The target is the H/ACA RNA-protein complex protein Gar1 from Fervidicoccus fontis.

Target sequence: MVKVLLKKLGVIEKVATNNLLLVKITDSKNIPNIGNRVLLPDFRGFGKVMDVIGNVNNPYAVIKPFKKEEDLSKYIGQVLLVDERTFTSRKKK

Starting binder sequence: EEEILKFIEKNEEKVAELVVKYLKEGKEEEANEFRVLFIEIFEKYPKKALLIKNIYKEMKKILKEEGMEGKYNMSPKFLEKVEKEIEKLQ

The predicted pose of the binder on its target:
Amino acid sequence: MVKVLLKKLGVIEKVATNNLLLVKITDSKNIPNIGNRVLLPDFRGFGKVMDVIGNVNNPYAVIKPFKKEEDLSKYIGQVLLVDERTFTSRKKK
Amino acid sequence: EEEILKFIEKNEEKVAELVVKYLKEGKEEEANEFRVLFIEIFEKYPKKALLIKNIYKEMKKILKEEGMEGKYNMSPKFLEKVEKEIEKLQ
């Protein structure tokens, strides 16, 4: 059975340099890990978490979309989900 | 873009000071722009891993001196990736 833990990550607030996005994290107590996959609300894969920055009480996730686009501003205001399932902690024994 | 990297390379300490200054002034947007830039530089230029490490080291030093230690995410997992790249360059 595949365990999938999708949670609301937050809202895309700003387009940053070179196809990176800043997402204001909704729940500051539930910080995503680097590499976690993020999805659109219709569950399409959108990108991955590159880092978490900012004030510990008002954190932002830095997201790199899988698809390189010329204008990411159309995504401002979009809610993203994060997949908290982790498979990469130990790949082979 | 190339010119920005050259400026940062020559001014590691000043760049760190500027980011912390923005944080002190409550200008989180400006500080976050630099934080994203550091991620992008490392992604494009893994050979610049030492530059990135030095900037974060200086930012942490200044934050500690200012009594602001622990108030901001200083990217421990990102820095682990930076350290691995430094090991490859040596």

All structures and binding outcomes described here are computed predictions, not measurements.

Following Y72R, the binder is predicted to bind much less tightly. In the parent, the best design so far, Y72 sits in a loop and lies against target G54 and N55. With arginine there, no reliable complex emerges. A flat ring probably covers this target loop better than a flexible, charged chain does.

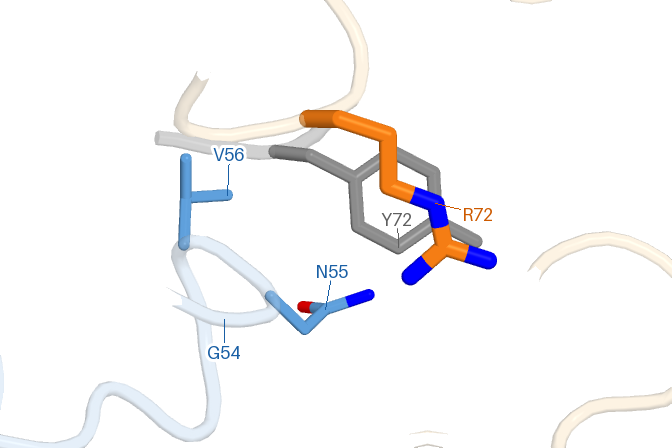
Binder substitution Y72R beside target G54, N55 and V56, with the old side chain gray, the new one orange and target residues blue. These views use one predicted model apiece and draw its polar contacts as dashes; the description keeps to bonds found in a majority of the models.

With E1M, predicted binding stays put. The binder's N-terminal glutamate has no lasting contact with the target, and methionine only grazes target N18, apparently too little to matter. The parent is kept.

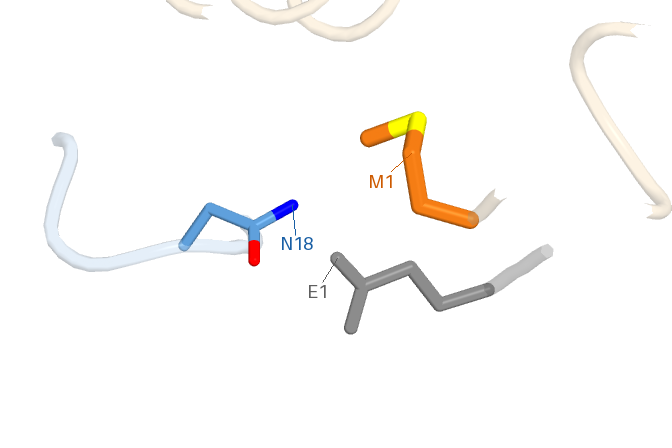
E1M near target N18.

V36F is a probable impairment, and a large one. V36, on binder helix 3, rests on a hydrophobic patch formed by A16, L20, L22 and V62 of the target's strands. The variant cannot be placed with confidence. Phenylalanine is also hydrophobic, so the likely problem is bulk in a space that valine already fills.

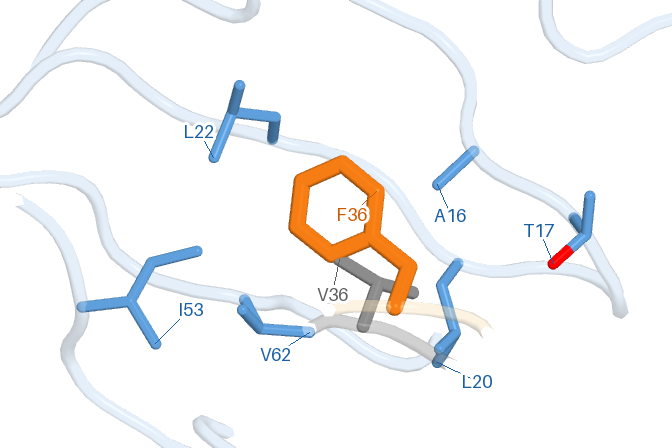
V36F among target A16, L20, L22 and V62.

Applied to the parent, K71R is predicted to be strongly detrimental. Binder loop residue K71 makes a backbone-to-backbone hydrogen bond with target V56. Arginine could make the same bond and keeps the charge, so the contacts do not explain why the binding mode becomes uncertain.

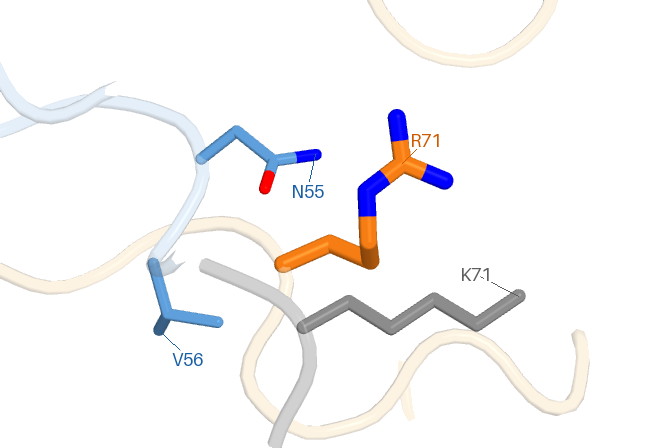
K71R laid onto the parent's pose, near target N55 and V56.

In the same binder loop, N73F leaves predicted binding about as it is. N73 packs against target V52 and I53 and bonds to the backbone of G54 through both its main chain and its side chain. Phenylalanine keeps the packing and the main-chain bond and also reaches target I31, N55, V56 and P59. The added surface may just offset the lost side-chain bond and the loss of packing between binder E29 and target K14. N73 stays.

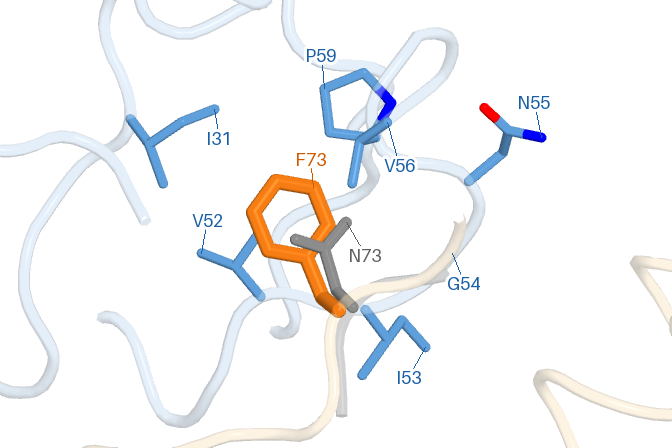
N73F with target I31, V52, I53, G54, V56 and P59.

The effect of E28Y is that predicted binding gets much weaker. E28, on helix 3, only brushes target N55 and Y60, yet tyrosine leaves the complex without a dependable arrangement. Such faint contacts offer little explanation, though the ring may be too large for this edge.

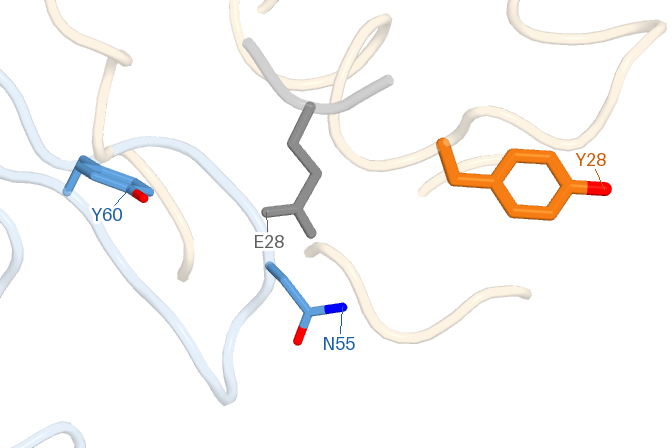
E28Y laid onto the parent's pose, near target N55 and Y60.

Following I39L, E40K and E43L together, the binder is expected to bind far less tightly. Along helix 3 of the parent, I39 touches target D51 and V62, E40 meets T17 and hydrogen-bonds to N18, and E43 lies on M50. The variant has no trustworthy pose. Replacing both acids, one with a base, may be to blame, but this step cannot separate the substitutions.

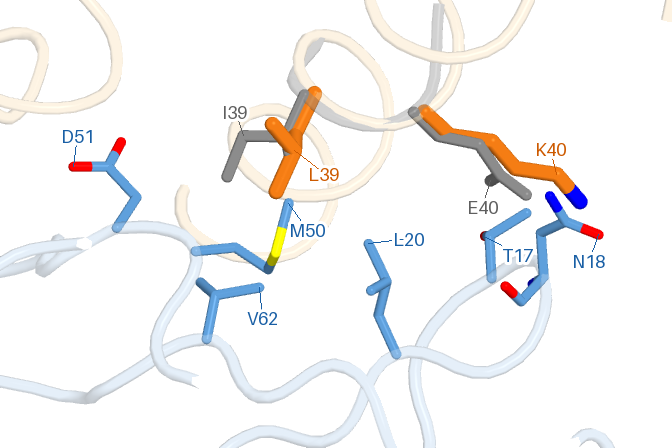
E40K and I39L laid onto the parent's pose, with target T17, N18, D51 and V62.

With N32I, K71G and N73M, predicted binding drops sharply. Helix residue N32 normally rests on target I53, while binder K71 and N73 pair with the backbone of target V56 and G54. The model no longer settles on a complex. Glycine could loosen the loop that presents those bonds, although either of the other changes could contribute.

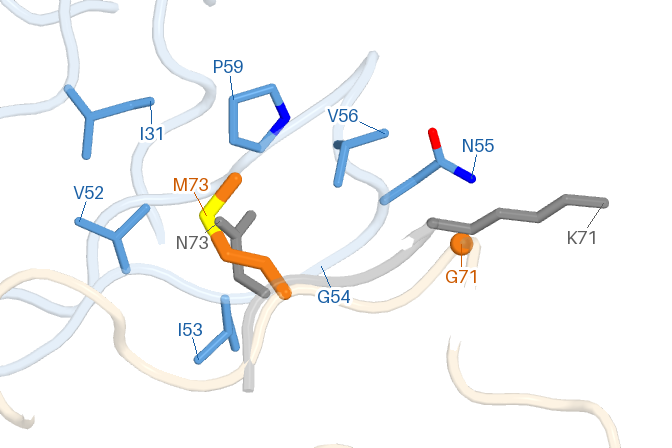
N73M and K71G beside target V52 through V56.

E43W is probably a severe impairment. It replaces a helix 3 glutamate lying on target M50, and no convincing interface remains. A methionine neighbor might seem to invite an aromatic ring, but target K64 is also close, and an acid plausibly suits that setting better.

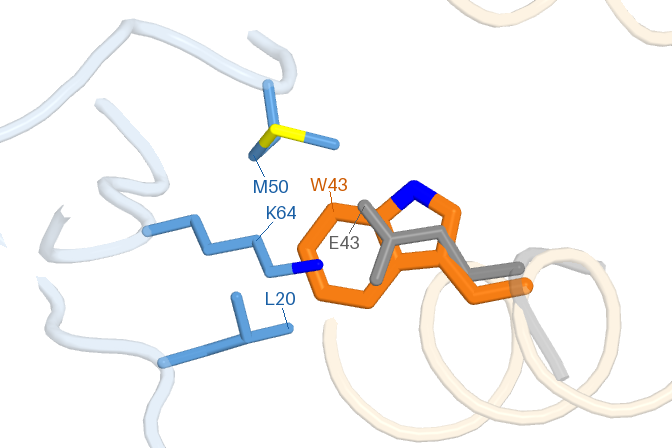
E43W laid onto the parent's pose, near target L20, M50 and K64.

On its own, E40V is predicted to be highly detrimental. Valine cannot reproduce the hydrogen bond from E40 to target N18, and the binder's placement becomes unreliable. The T17 and N18 corner of the target appears to favor a hydrogen-bond acceptor with glutamate's reach, and valine's lower helix propensity may add to the cost.

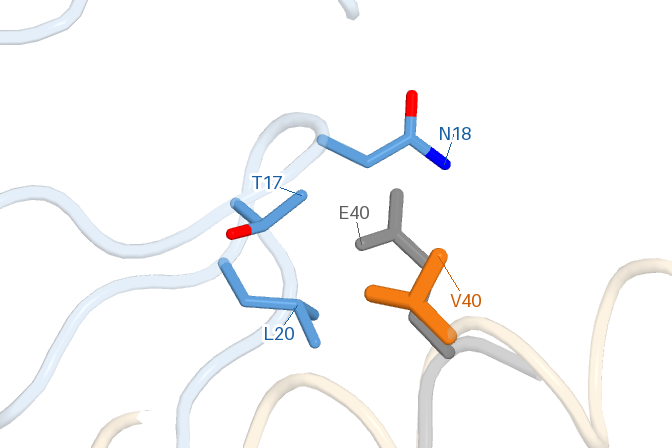
E40V laid onto the parent's pose, near target T17, N18 and L20.

Across helix 3 and the loop, R35Y, E40S and K71R weaken predicted binding. Y35 sits on target I53 as arginine did, and R71 retains the backbone bond to target V56. S40 still touches target N18 but loses the hydrogen bond and the contact with T17. Binder E29 also gives up its salt bridge to target K14 and ends up near the like-charged target E13. These polar losses may explain the decline, which is milder than with K71R alone, so the effects do not simply add.

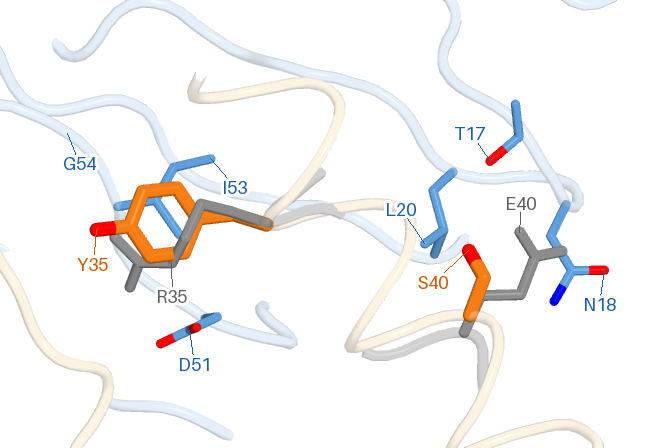
E40S and R35Y with target T17, N18, D51 and I53.

The predicted effect of K77Q is stronger binding. On binder helix 5, K77 merely packs against I34 in a target loop. Glutamine keeps that contact, adds packing on target N33, and hydrogen-bonds to N33 and to the backbone of I34. Its amide can both donate and accept hydrogen bonds, which seems well suited to this loop. The variant becomes the parent.

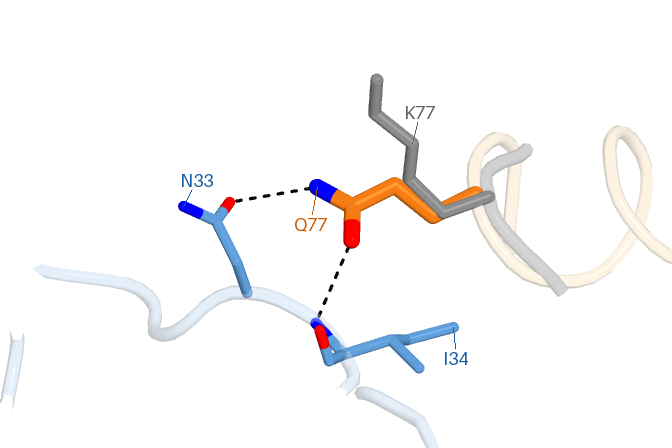
K77Q beside target N33 and I34.

Following F78Q, the new parent is predicted to lose much of its binding. F78, also on helix 5, lies against target D51, and with glutamine the pose is in doubt. Although its neighbor is an acid, this position seems to need the ring, perhaps to brace the binder's own fold as well.

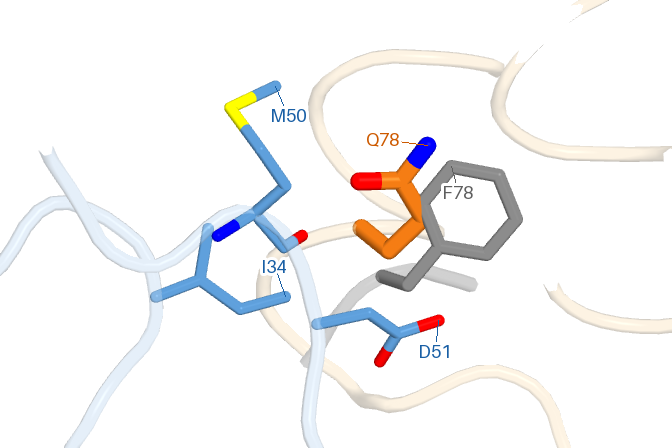
F78Q near target I34, M50 and D51.

With N73Y, computed binding is essentially unchanged. Like phenylalanine, tyrosine keeps the main-chain bond to target G54 and the packing on V52 and I53, and extends to I31, N55, V56 and P59. Again, wider packing appears only to compensate for asparagine's side-chain bond, and N73 is retained.

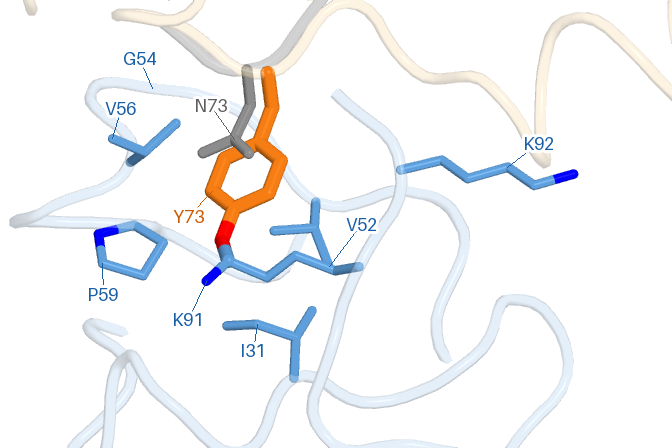
N73Y with target I31, V52, G54, V56 and P59.

N32A, V36S and E40W together are a probable major impairment. A32 keeps target I53 and adds L22, but S36 only skims target L20 and V62, where valine packed on both and on A16. W40 has no stable contact, forfeiting the hydrogen bonds to target T17 and N18. Binder E28 gains target Y60, while binder E33, I39 and E43 lose their links to target K14, V62 and M50, respectively. Helix 3 seems poorly seated, though no single substitution can be blamed.

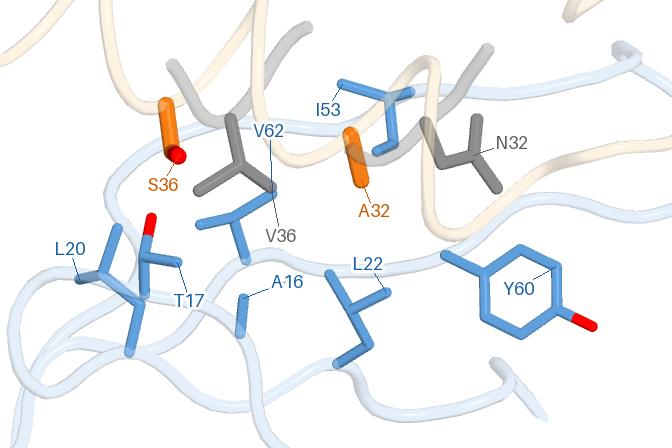
V36S and N32A with target A16, L20, L22, I53 and V62.

Applied together, E1Q, S75K and Q77W are predicted to be very detrimental. Q1 stays out of contact. In the binder loop, K75 trades serine's hydrogen bond with target D51 for packing on I31. W77 spreads over target I31 through I34 and V52 but loses glutamine's hydrogen bonds. Salt bridges form from binder R35 to target D51 and from binder E43 to target K64, yet binder V36 leaves target L20 and V62, binder E40 loses its bond to target N18, and binder K81 nears the like-charged target K48. The new contacts apparently cannot repay these losses.

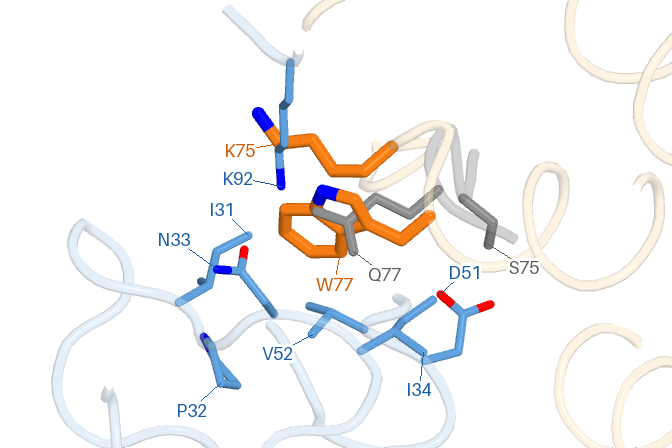
Q77W and S75K with target I31, P32, N33, I34, D51 and V52.

In the loop and helix 5, N73T, Q77A and F78M greatly weaken predicted binding, leaving no credible complex. They remove the asparagine that bonds to target G54, the glutamine that bonds to N33 and I34, and the ring lying on D51. The result is consistent with the earlier sensitivity of binder F78, but does not isolate it.

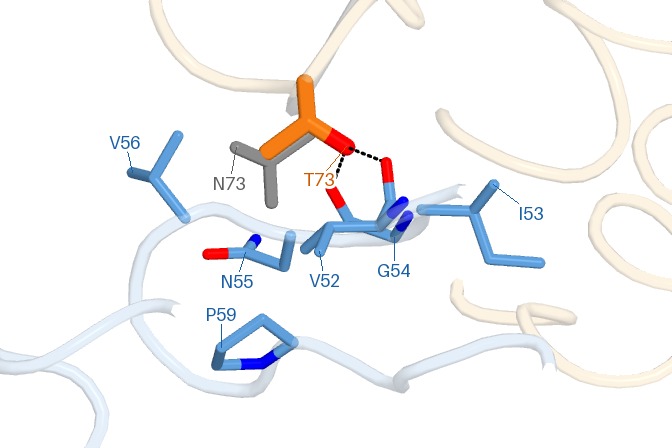
N73T beside target V52 through V56 and P59.

The expected effect of E1M, I39V and E43D is tighter binding. M1 again just grazes target N18. V39 keeps target M50 and D51 but no longer reaches V62, and binder V36 loses that contact too. D43 stays on target M50 and adds packing and a salt bridge with K64, while binder K81 gains target I34. Since E1M alone was neutral earlier, the shorter helix 3 side chains are the likelier cause, perhaps by bringing the acid into line with the target lysine, but neither is tested alone. All three are carried forward.

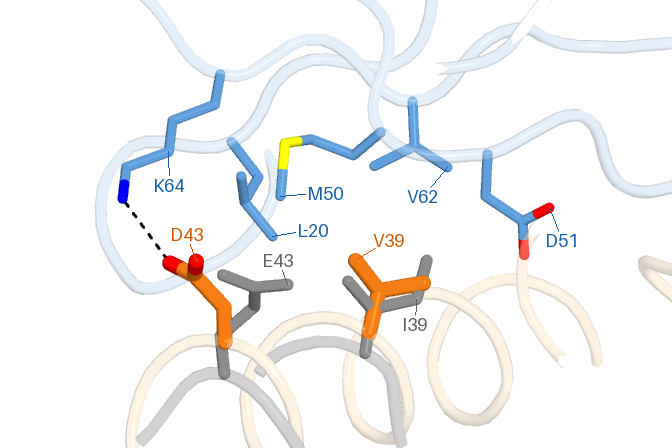
I39V and E43D with target M50, D51, V62 and K64.

Following E28K, E33R and E80R, the binder is expected to bind much more weakly. In the parent, E28 lightly touches target G54, N55 and N58, E33 forms a salt bridge with target K14, and E80 on helix 5 has no consistent contact. The variant yields no well-defined pose. Placing arginine opposite target K14 is a plausible cause, as is the overall shift toward positive charge.

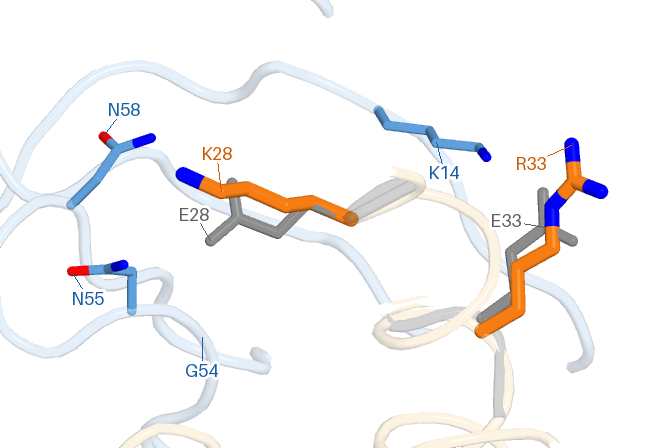
E33R and E28K laid onto the parent's pose, near target K14, G54, N55 and N58.

The best design overall carries E1M, I39V, E43D and K77Q. It is predicted to bind far better than the starting binder, with a confidently modelled interface.

Final binder sequence: MEEILKFIEKNEEKVAELVVKYLKEGKEEEANEFRVLFVEIFDKYPKKALLIKNIYKEMKKILKEEGMEGKYNMSPQFLEKVEKEIEKLQ

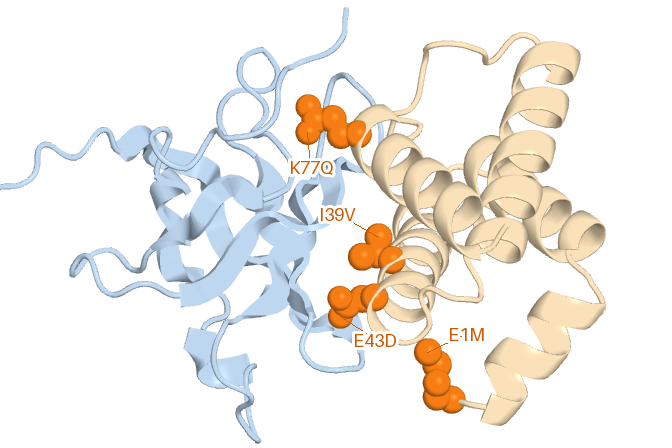
The final complex, with the target pale blue, the binder pale orange and side chains that differ from the start as orange spheres.

The predictions favor a binder that lays helix 3 across Gar1's strands, with a compact hydrophobic residue at binder position 36 on target A16, L20 and L22. Beside it, binder N32 and R35 cover target I53, and V39 covers M50 and D51. Acids line this helix: E29 and E33 pair with target K14, E40 hydrogen-bonds to target T17 and N18, and D43 pairs with target K64.

The binder's loop should keep its backbone bonds from positions 71 and 73 to target V56 and G54, with lysine at 71, tyrosine at 72 and a serine at 75 bonding to target D51. Position 73 accepts phenylalanine or tyrosine without predicted gain. On helix 5, the predictions favor glutamine at 77 for target N33 and I34, the only improvement traced to a single substitution, and phenylalanine at 78.

They disfavor large aromatics at binder positions 28, 36 and 43, a hydrophobic residue at 40, and polar replacements for the rings at 72 and 78. Reversing the charge of the helix 3 acids and trading hydrogen bonds for bulk also look unfavorable, although that evidence comes from combined substitutions.